# Reading an antibody interface with a Streptomyces anti-sigma factor antagonist

The target is an anti-sigma factor antagonist from Streptomyces: MTDSISVAKVTVELDVSTAGAMRKMLVDLVKQGRFFLVVDLTGVDHVDSTGVGVFIGVLKRIRAHDGALALVLTSDGVLRYFRWAGLTKVFPIFGTVDTAVEFLGREVPNAHA

The starting binder is an antibody Fv: VH: EVQLVQSGAEVKKPGSSVKVSCKASGGTSGIYSISWVRQAPGQGLEWMGGILPVVGLTNYAQKFQGRVTITADESTSTAYMELSSLRSEDTAVYYCARQDFDTEIGFDSWGQGTLVTVSS VL: NFMLTQPHSVSESPGKTVTISCTRSSGSIEEYGAYWYQQRPGSAPTTVIYRNKNRFSGVPDRFSGSIDSSSNSASLTISGLKTEDEADYYCQSLDYDTQIQVFGGGTKLTVL

The two are predicted to dock like this:
């Protein structure tokens, strides 16, 4: 179950200066066949549309492979941005990595890894 | 500055459908939504629904659920609202309006409105 | 979901102050946000106040927005009334958990 799930931790603010490196890291995971991703944003206190655009792009790539993406975030400011934009309907959001991994474990097909 | 230009007025018979377009031009960067808001003659503003084009997420007011379909074509920067099973009480001016989520301004741009008249 | 209630009409003399109320039936209007729009006959609405108290670009400082948390209401206050302020005013709010948006019934402001 969890062997099919990759966890990517973000340790810097996600903005225009860091978005490219984040996109490359996540896209590289998808290119390696990692189609069930947890993105840990507990270290992130700010996000803008450039940063959210990274996650939307990765989500679209993952969905093309029948995968799933979950976000872990605890900052009220970041969560408010997602709620305001309606993106909580697009991304499953969790308070801990463990709960996100558990959720994605139920999404992984028994015949797939 | 974003400009929203809507398709022209339409006259429809009861039971038919109407599809109104809303083309955006100008600064369209960021995450935004397009909503459809109607106003019957002498009446107030009524939100019908909206779309977040970047992911195709739609939300509809309960009153219109099942009769309204909102779509978007990112390649042409155009949103569409289709209302089916038209009745005389659907006679109204239909507005599109844009919300930019980075600025939290609410509906910061409005189309000019499209009059849809439903009559026998 | 929720409703926004406005008075049907208000009137006041030039130079005076008017306040238009908007009460939200459920969920905190302060948290979800209150927005105000002006509409003149034959025209599309235009933004006056966003996010409770912020004036949109070009809106005179005699327009102000406020929140009363105890009554779960927003107010639009127009001081120094001018005849050009005669219009319909709508409050609007949303539930960003469901993405449902609601307009109030509108208030016709008459400047006598």
């Amino acid at each position: 179950m969890t062997d099919s799930i990759s966890v990517a931790k973000v340790t810097v603010e996600l903005d225009v200066s860091t978005a490219g490196a984040m996109r490359k890291m996540l896209v590289d995971l998808v290119k390696q066949g990692r189609f069930f991703l947890v993105v840990d944003l507990t270290g992130v206190d700010h996000v803008d549309s450039t940063g959210v655009g990274v996650f939307i792009g990765v989500l679209k790539r993952i969905r093309a492979h029948d995968g799933a993406l979950a976000l872990v975030l605890t900052s009220d400011g970041v969560l408010r941005y997602f709620r305001w934009a309606g993106l909580t309907k697009v991304f499953p959001i969790f308070g801990t990595v463990d709960t996100a991994v558990e959720f994605l474990g139920r999404e992984v097909p028994n015949a797939h890894a | 500055e974003v400009q929203l230009v809507q398709s022209g007025a339409e006259v429809k018979k009861p039971g038919s459908s109407v599809k109104v377009s809303c083309k955006a031009s100008g600064g369209t960067s960021g995450i935004y939504s397009i909503s459809w808001v109607r106003q019957a003659p002498g009446q107030g503003l009524e939100w019908m629904g909206g779309i977040l084009p970047v992911v195709g997420l739609t939300n509809y007011a309960q009153k219109f659920q099942g009769r309204v379909t909102i779509t978007a074509d990112e390649s042409t920067s155009t949103a569409y609202m289709e209302l089916s099973s038209l009745r005389s009480e659907d006679t109204a001016v239909y507005y599109c309006a844009r919300q930019d989520f980075d600025t939290e301004i609410g509906f910061d741009s409005w189309g000019q409105g499209t009059l849809v008249t439903v009559s026998s | 979901n929720f409703m926004l209630t406005q008075p049907h009409s208000v009137s006041e003399s030039p130079g005076k102050t008017v306040t238009i109320s908007c009460t939200r039936s459920s969920g905190s209007i302060e948290e979800y946000g209150a927005y105000w729009y002006q509409q003149r006959p034959g025209s599309a609405p235009t933004t006056v106040i966003y996010r409770n108290k912020n004036r949109f670009s070009g809106v005179p400082d005699r327009f102000s927005g406020s929140i009363d948390s105890s009554s779960n209401s927003a107010s639009l206050t127009i001081s120094g009334l001018k005849t050009e302020d005669e219009a319909d005013y709508y409050c609007q709010s949303l539930d960003y958990d469901t993405q449902i948006q609601v307009f109030g019934g509108g208030t016709k402001l008459t400047v006598l």

Every structure and binding effect here is computed rather than measured.

## The CDR3 loops and their neighbors

Taken on its own, H:p.Phe101Tyr/H:p.Asp102Tyr is predicted to disfavor binding. (H: and L: mark the binder's heavy and light chains, each numbered sequentially; target residues have no prefix.) In the parent, meaning the best design so far, H:Phe101 rests against Trp84 and Ala85, while H:Asp102 hydrogen-bonds to Tyr81 and to both the side chain and backbone of Ser49. A bulky tyrosine probably cannot reproduce that compact polar network, but the variant has no reliable pose, and either mutation could be responsible.

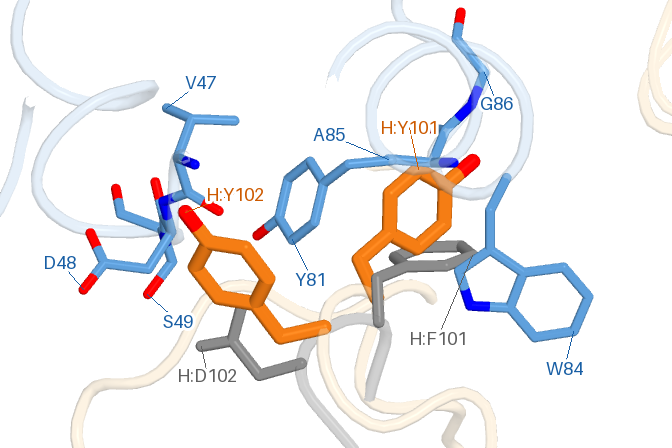
H:p.Phe101Tyr/H:p.Asp102Tyr is laid onto the parent's pose near Ser49, Tyr81 and Trp84, with old side chains gray, new ones orange and target residues blue. Dashes in these pictures mark polar contacts in a single prediction; the text follows the consensus of the predictions, so the two can differ.

The L:p.Gln99Phe variant loses predicted affinity. L:Gln99 hydrogen-bonds to the backbone of Arg83 and lies against Gly86. The new contacts are uncertain, but a phenylalanine side chain cannot make that bond, which may explain the loss.

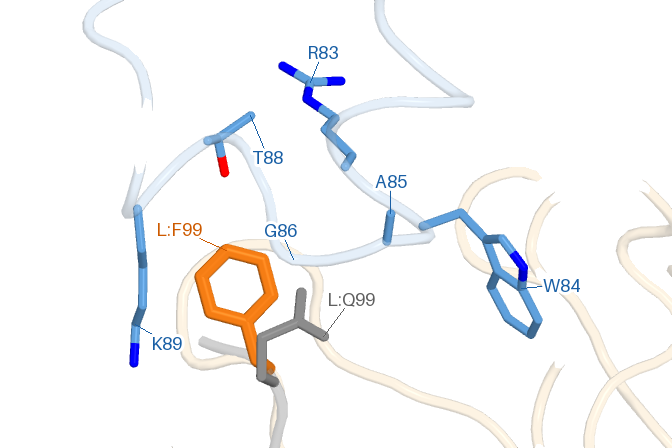
L:p.Gln99Phe is shown with Arg83, Gly86 and Lys89.

H:p.Leu57His/H:p.Phe101Trp is a computed step back from the parent. H:Leu57 normally leans on Lys89, and H:Phe101 on Trp84 and Ala85. Histidine is more polar than leucine and tryptophan needs more room than phenylalanine, though without a trustworthy pose neither explanation can be singled out.

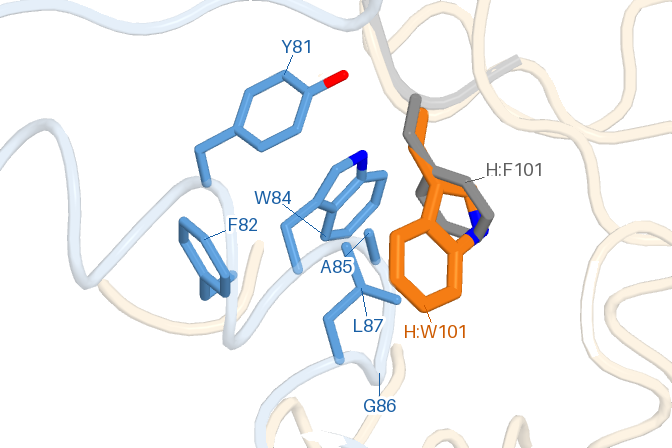
H:p.Phe101Trp is overlaid on the parent's pose beside Tyr81, Trp84 and Ala85.

Once L:p.Gln99Tyr is introduced, modelled binding weakens, and the binder cannot be placed with confidence. Tyrosine can hydrogen-bond, yet it fares poorly just as phenylalanine does. The spot beside the Arg83 backbone and Gly86 seems to suit a slim, flexible amide better than a rigid ring.

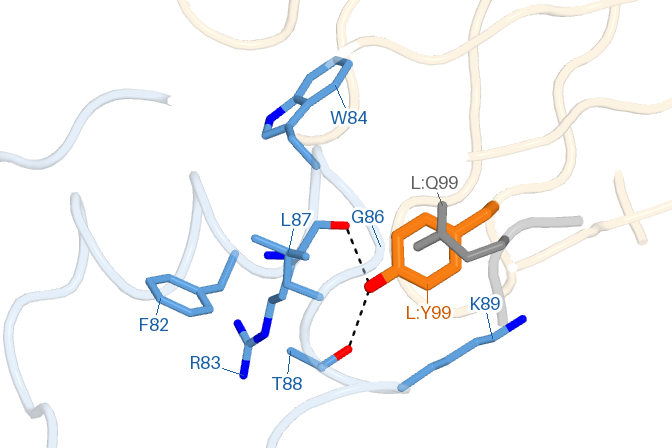
L:p.Gln99Tyr appears alongside Arg83, Trp84 and Gly86.

Should the binder carry H:p.Phe101Val/L:p.Tyr96Arg, its affinity is expected to hold steady. H:Val101 keeps the contact with Ala85 but gives up Trp84, while L:Arg96 keeps Trp84 but gives up Arg83. H:Asp102 gains packing against Tyr81, perhaps offsetting those losses. Neither aromatic ring looks indispensable in this combination, and the parent stays.

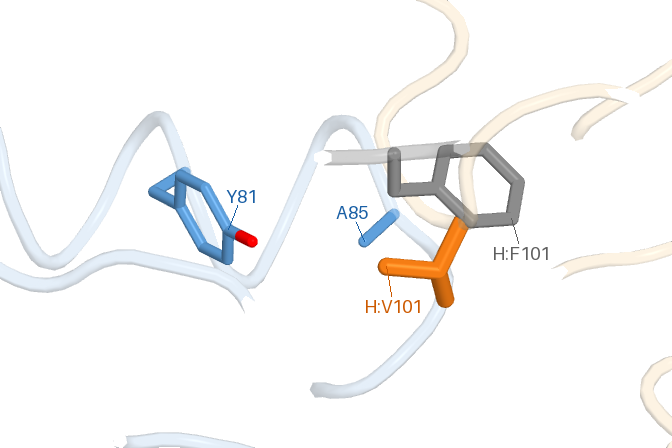
H:p.Phe101Val is shown near Tyr81 and Ala85, with the parent laid onto the variant's pose.

By itself, H:p.Asp102Asn is predicted to disfavor binding. Asparagine is almost the same size as aspartate, but it drops the charge and replaces a hydrogen-bond acceptor with a donor. No dependable pose emerges, but a reasonable inference is that the backbone NH of Ser49 and the hydroxyls of Ser49 and Tyr81 prefer a carboxylate, which accepts bonds on both oxygens.

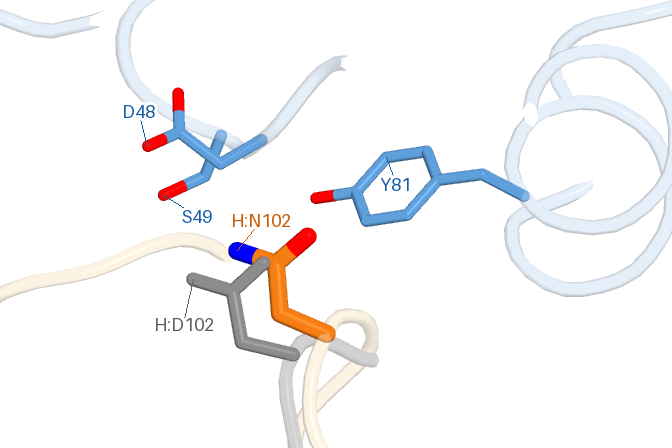
H:p.Asp102Asn is placed on the parent's pose next to Asp48, Ser49 and Tyr81.

The H:p.Val55His/H:p.Asp102Ser variant loses computed affinity, and its placement is unresolved. H:Val55 sits against the hydrophobic Ile56 and Val90, an awkward setting for a polar ring. Serine is probably too short to bridge Ser49 and Tyr81 as H:Asp102 does. Either could hurt, and the starting design remains the parent.

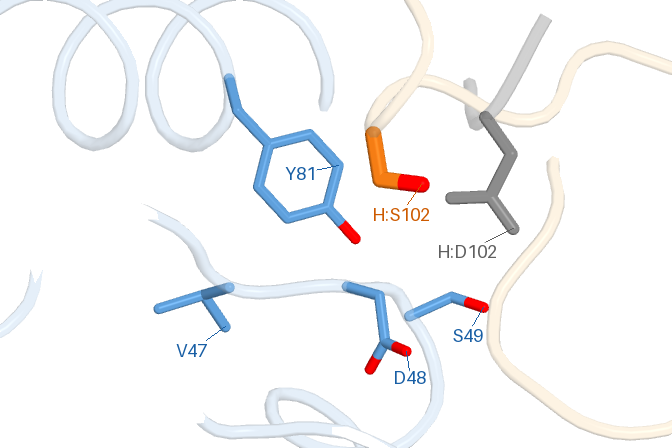
H:p.Asp102Ser is drawn with Asp48, Ser49 and Tyr81.

## CDR-H2 and CDR-L3

H:p.Asn59Glu/L:p.Tyr96Phe is a large predicted improvement and becomes the new parent. H:Glu59 turns a hydrogen bond with Lys89 into a salt bridge. L:Phe96, lacking only tyrosine's hydroxyl, still lies against Arg83 and Trp84 and now reaches Arg80. Elsewhere, H:Phe101 picks up Tyr81, and L:Glu31 forms a backbone hydrogen bond with Arg80. Both charge pairing and closer packing are plausible sources of the gain, and this variant alone cannot separate them.

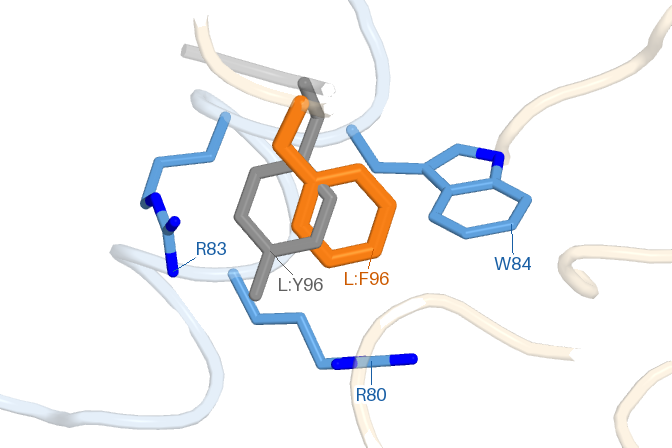
L:p.Tyr96Phe is shown beside Arg80, Arg83 and Trp84.

Once H:p.Val54Ile/L:p.Leu94Asp is introduced, modelled binding becomes far weaker. In the parent, H:Val54 touches Ile56 and makes a backbone hydrogen bond with Lys60, while L:Leu94 rests on Trp84. Neither replacement holds a steady contact. The pose shifts, separating H:Phe101 from Tyr81, H:Asp102 from Asp48 and L:Glu31 from Arg80. Putting a charge where leucine meets the tryptophan ring is likely costly, although the larger isoleucine may contribute.

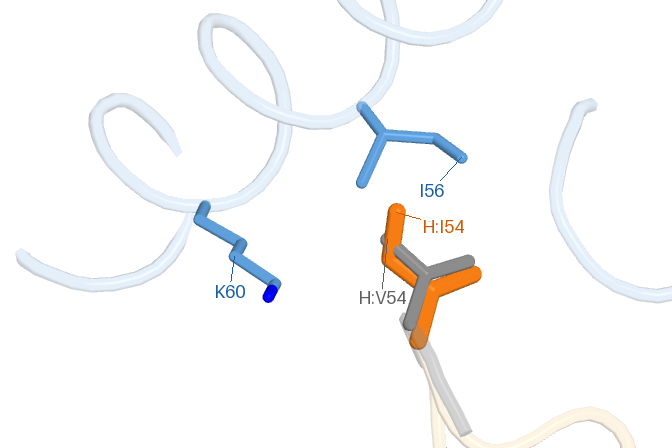
H:p.Val54Ile appears with Ile56 and Lys60.

Should the binder carry the reversion H:p.Glu59Asn, its predicted affinity stays about the same. The salt bridge to Lys89 returns to a hydrogen bond, which apparently serves about as well. Because this variant differs from the start only by L:p.Tyr96Phe, it points to that mutation as the main source of the earlier gain. The parent keeps H:Glu59.

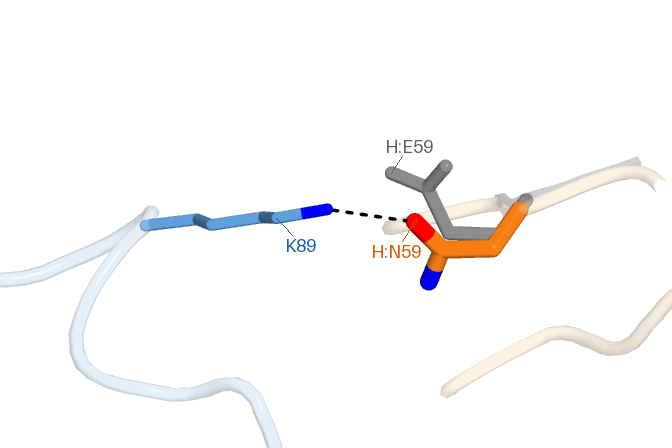
H:p.Glu59Asn is drawn next to Lys89.

## Around Trp84

Taken on its own, H:p.Gln99Ile is predicted to favor binding, and it is carried forward. This CDR-H3 glutamine has no steady target contact, whereas isoleucine settles against Trp84. H:Phe101 gains a backbone hydrogen bond with Trp84 but leaves Tyr81, and Arg80 loses both its salt bridge with H:Glu104 and its bond with L:Glu31. A better fit around the large, mostly nonpolar tryptophan seems to outweigh those losses.

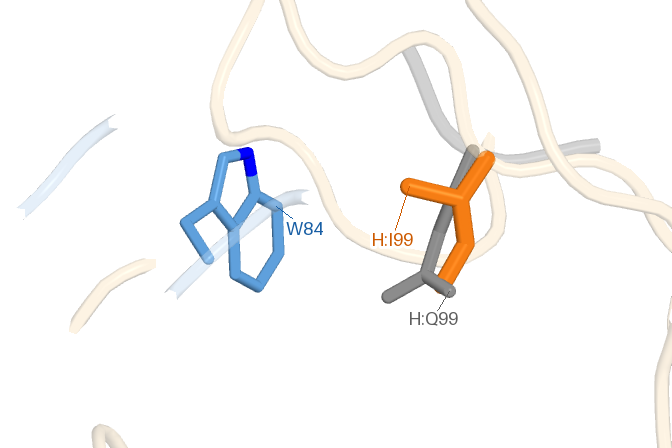
H:p.Gln99Ile is shown with Trp84.

The H:p.Phe101Ile/L:p.Gln101Trp variant gains computed affinity and takes over as parent. H:Ile101 gives up phenylalanine's contacts with Trp84, keeps Ala85 and adds Ser49 and Tyr81. L:Trp101 meets Trp84, where glutamine makes no lasting contact. Both lost links to Arg80 return, and L:Gln99 adds a hydrogen bond to the Trp84 backbone. The mutations may be complementary, one covering Trp84 as the other leaves it, but neither is tested alone.

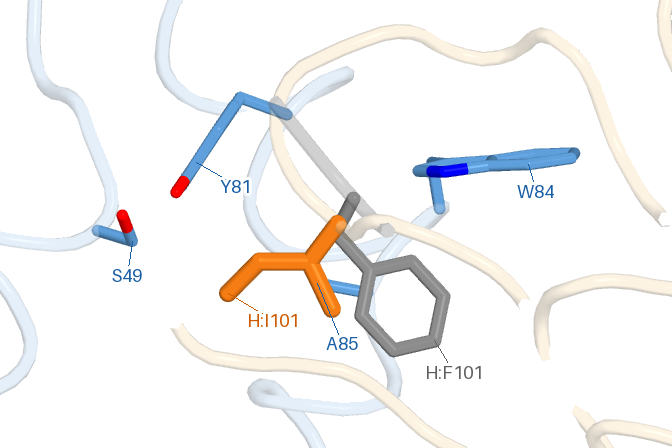
H:p.Phe101Ile is pictured among Ser49, Tyr81, Trp84 and Ala85.

H:p.Glu104Asp is a predicted regression from the parent. H:Glu104 lies against Trp84 while forming a salt bridge with Arg80. Aspartate keeps the packing and even hydrogen-bonds to Trp84, but the salt bridge disappears, as does the bond between L:Glu31 and Arg80. The charge is unchanged, so the likely problem is reach: aspartate is one methylene shorter.

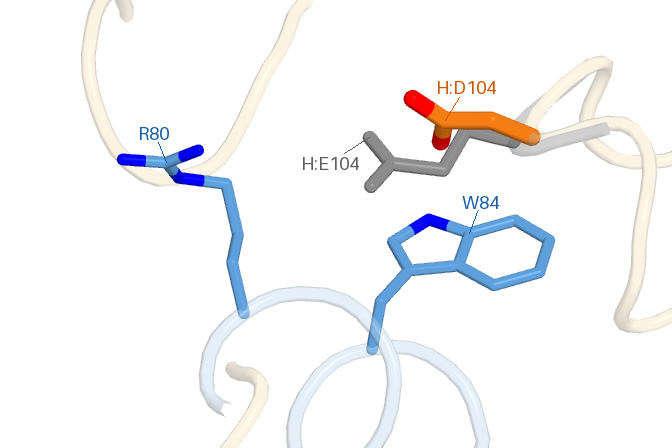
H:p.Glu104Asp appears with Arg80 and Trp84.

## From Lys89 across to the Ser49 helix

With H:p.Val55Ile/H:p.Glu59Asn introduced, modelled binding is neither tighter nor weaker, so the parent stands. H:Ile55 keeps Val90 and trades Ile56 for Lys60. H:Asn59 replaces glutamate's packing and salt bridge at Lys89 with a hydrogen bond. Both positions seem to tolerate these modest exchanges.

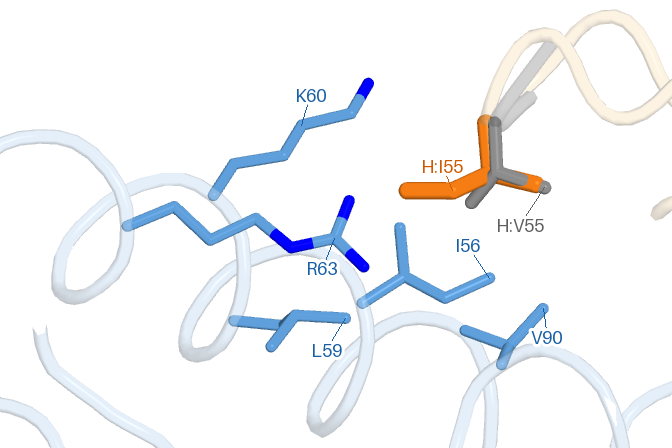
H:p.Val55Ile is shown near Ile56, Lys60 and Val90.

Should the binder carry H:p.Asp102Tyr/L:p.Gln99Glu, its affinity is expected to fall sharply. With no credible pose, only the parent's contacts offer clues. Tyrosine removes the carboxylate that ties Ser49 to Tyr81. Glutamate preserves the shape of L:Gln99 but lacks the amide NH2 that presumably donates to the backbone carbonyls of Arg83 and Trp84. Two polar anchors may therefore be lost together.

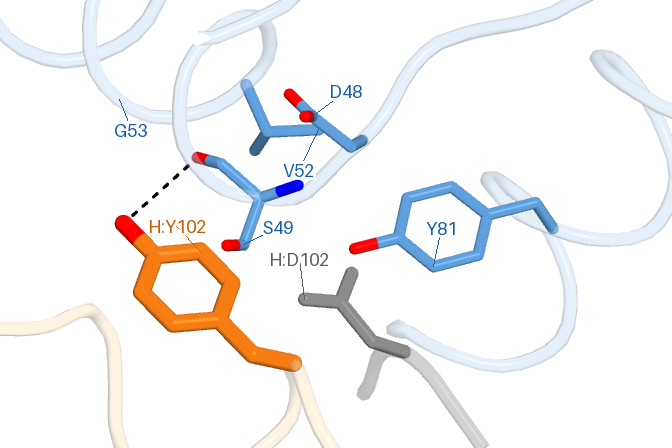
H:p.Asp102Tyr is drawn with Asp48, Ser49, Val52 and Tyr81.

Taken as a pair, H:p.Ile31Val/L:p.Phe96Gly is predicted to disfavor binding strongly. H:Val31 touches Ile56 in place of Ser49 and Val52. L:Gly96 has no side chain to lay against Arg83 and Trp84, and only grazes Arg83 and Thr88. H:Glu104 gains contact with Tyr81, but H:Ile101 leaves Ser49, H:Asp102 loses its bond to Tyr81, and L:Glu31 loses its bond to Arg80. Deleting a whole ring is the more drastic change, though the two effects are not separated.

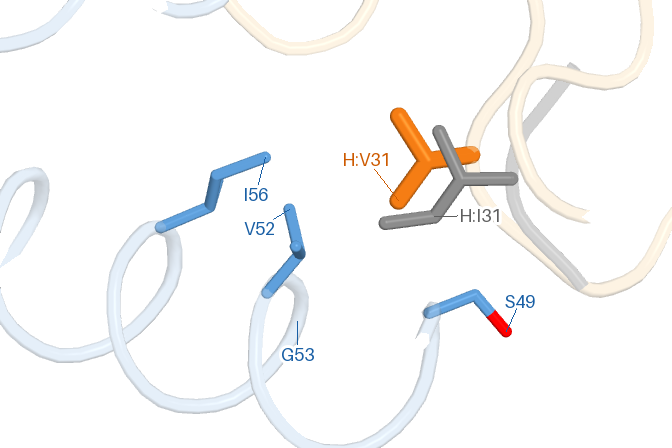
H:p.Ile31Val is shown alongside Ser49, Val52 and Ile56.

## The whole interface

The best design carries H:p.Asn59Glu/H:p.Gln99Ile/H:p.Phe101Ile/L:p.Tyr96Phe/L:p.Gln101Trp. It is predicted to bind far better than the start, and its interface is modelled with confidence.

Its sequence is: VH: EVQLVQSGAEVKKPGSSVKVSCKASGGTSGIYSISWVRQAPGQGLEWMGGILPVVGLTEYAQKFQGRVTITADESTSTAYMELSSLRSEDTAVYYCARIDIDTEIGFDSWGQGTLVTVSS VL: NFMLTQPHSVSESPGKTVTISCTRSSGSIEEYGAYWYQQRPGSAPTTVIYRNKNRFSGVPDRFSGSIDSSSNSASLTISGLKTEDEADYYCQSLDFDTQIWVFGGGTKLTVL

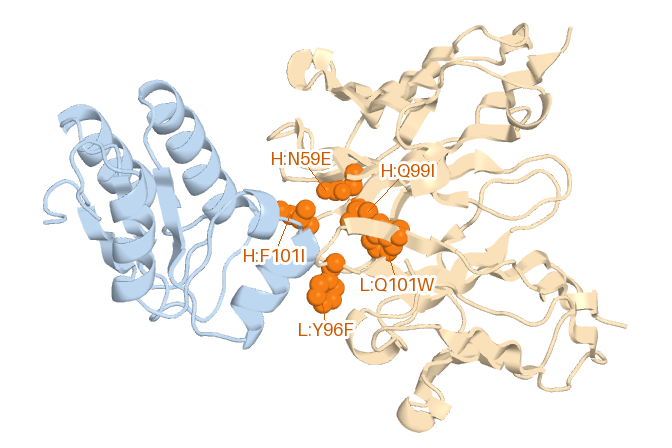
The whole complex shows the target in pale blue and the binder in pale orange, with side chains that differ from the start as orange spheres.

The predictions favor a binder that surrounds Trp84 with largely nonpolar side chains. The clearest support is for L:Phe96 and H:Ile99, while L:Trp101 is favored together with H:Ile101, which covers Ser49, Tyr81 and Ala85. Aliphatic H:Ile31, H:Val54 and H:Val55 extend the packing across Val52, Ile56 and Val90.

They also favor closely matched polar groups: the carboxylate of H:Asp102 for Ser49 and Tyr81, the amide of L:Gln99 for the backbone of Arg83 and Trp84, and the full length of H:Glu104 for Arg80. Lys89 is less selective, accepting either H:Glu59 or H:Asn59.

The changes to avoid, by these predictions, are replacing H:Asp102, swapping L:Gln99 for an aromatic ring and shortening H:Glu104. Paired mutations also caution, less directly, against putting a charge in place of L:Leu94 or stripping the side chain from L:Phe96.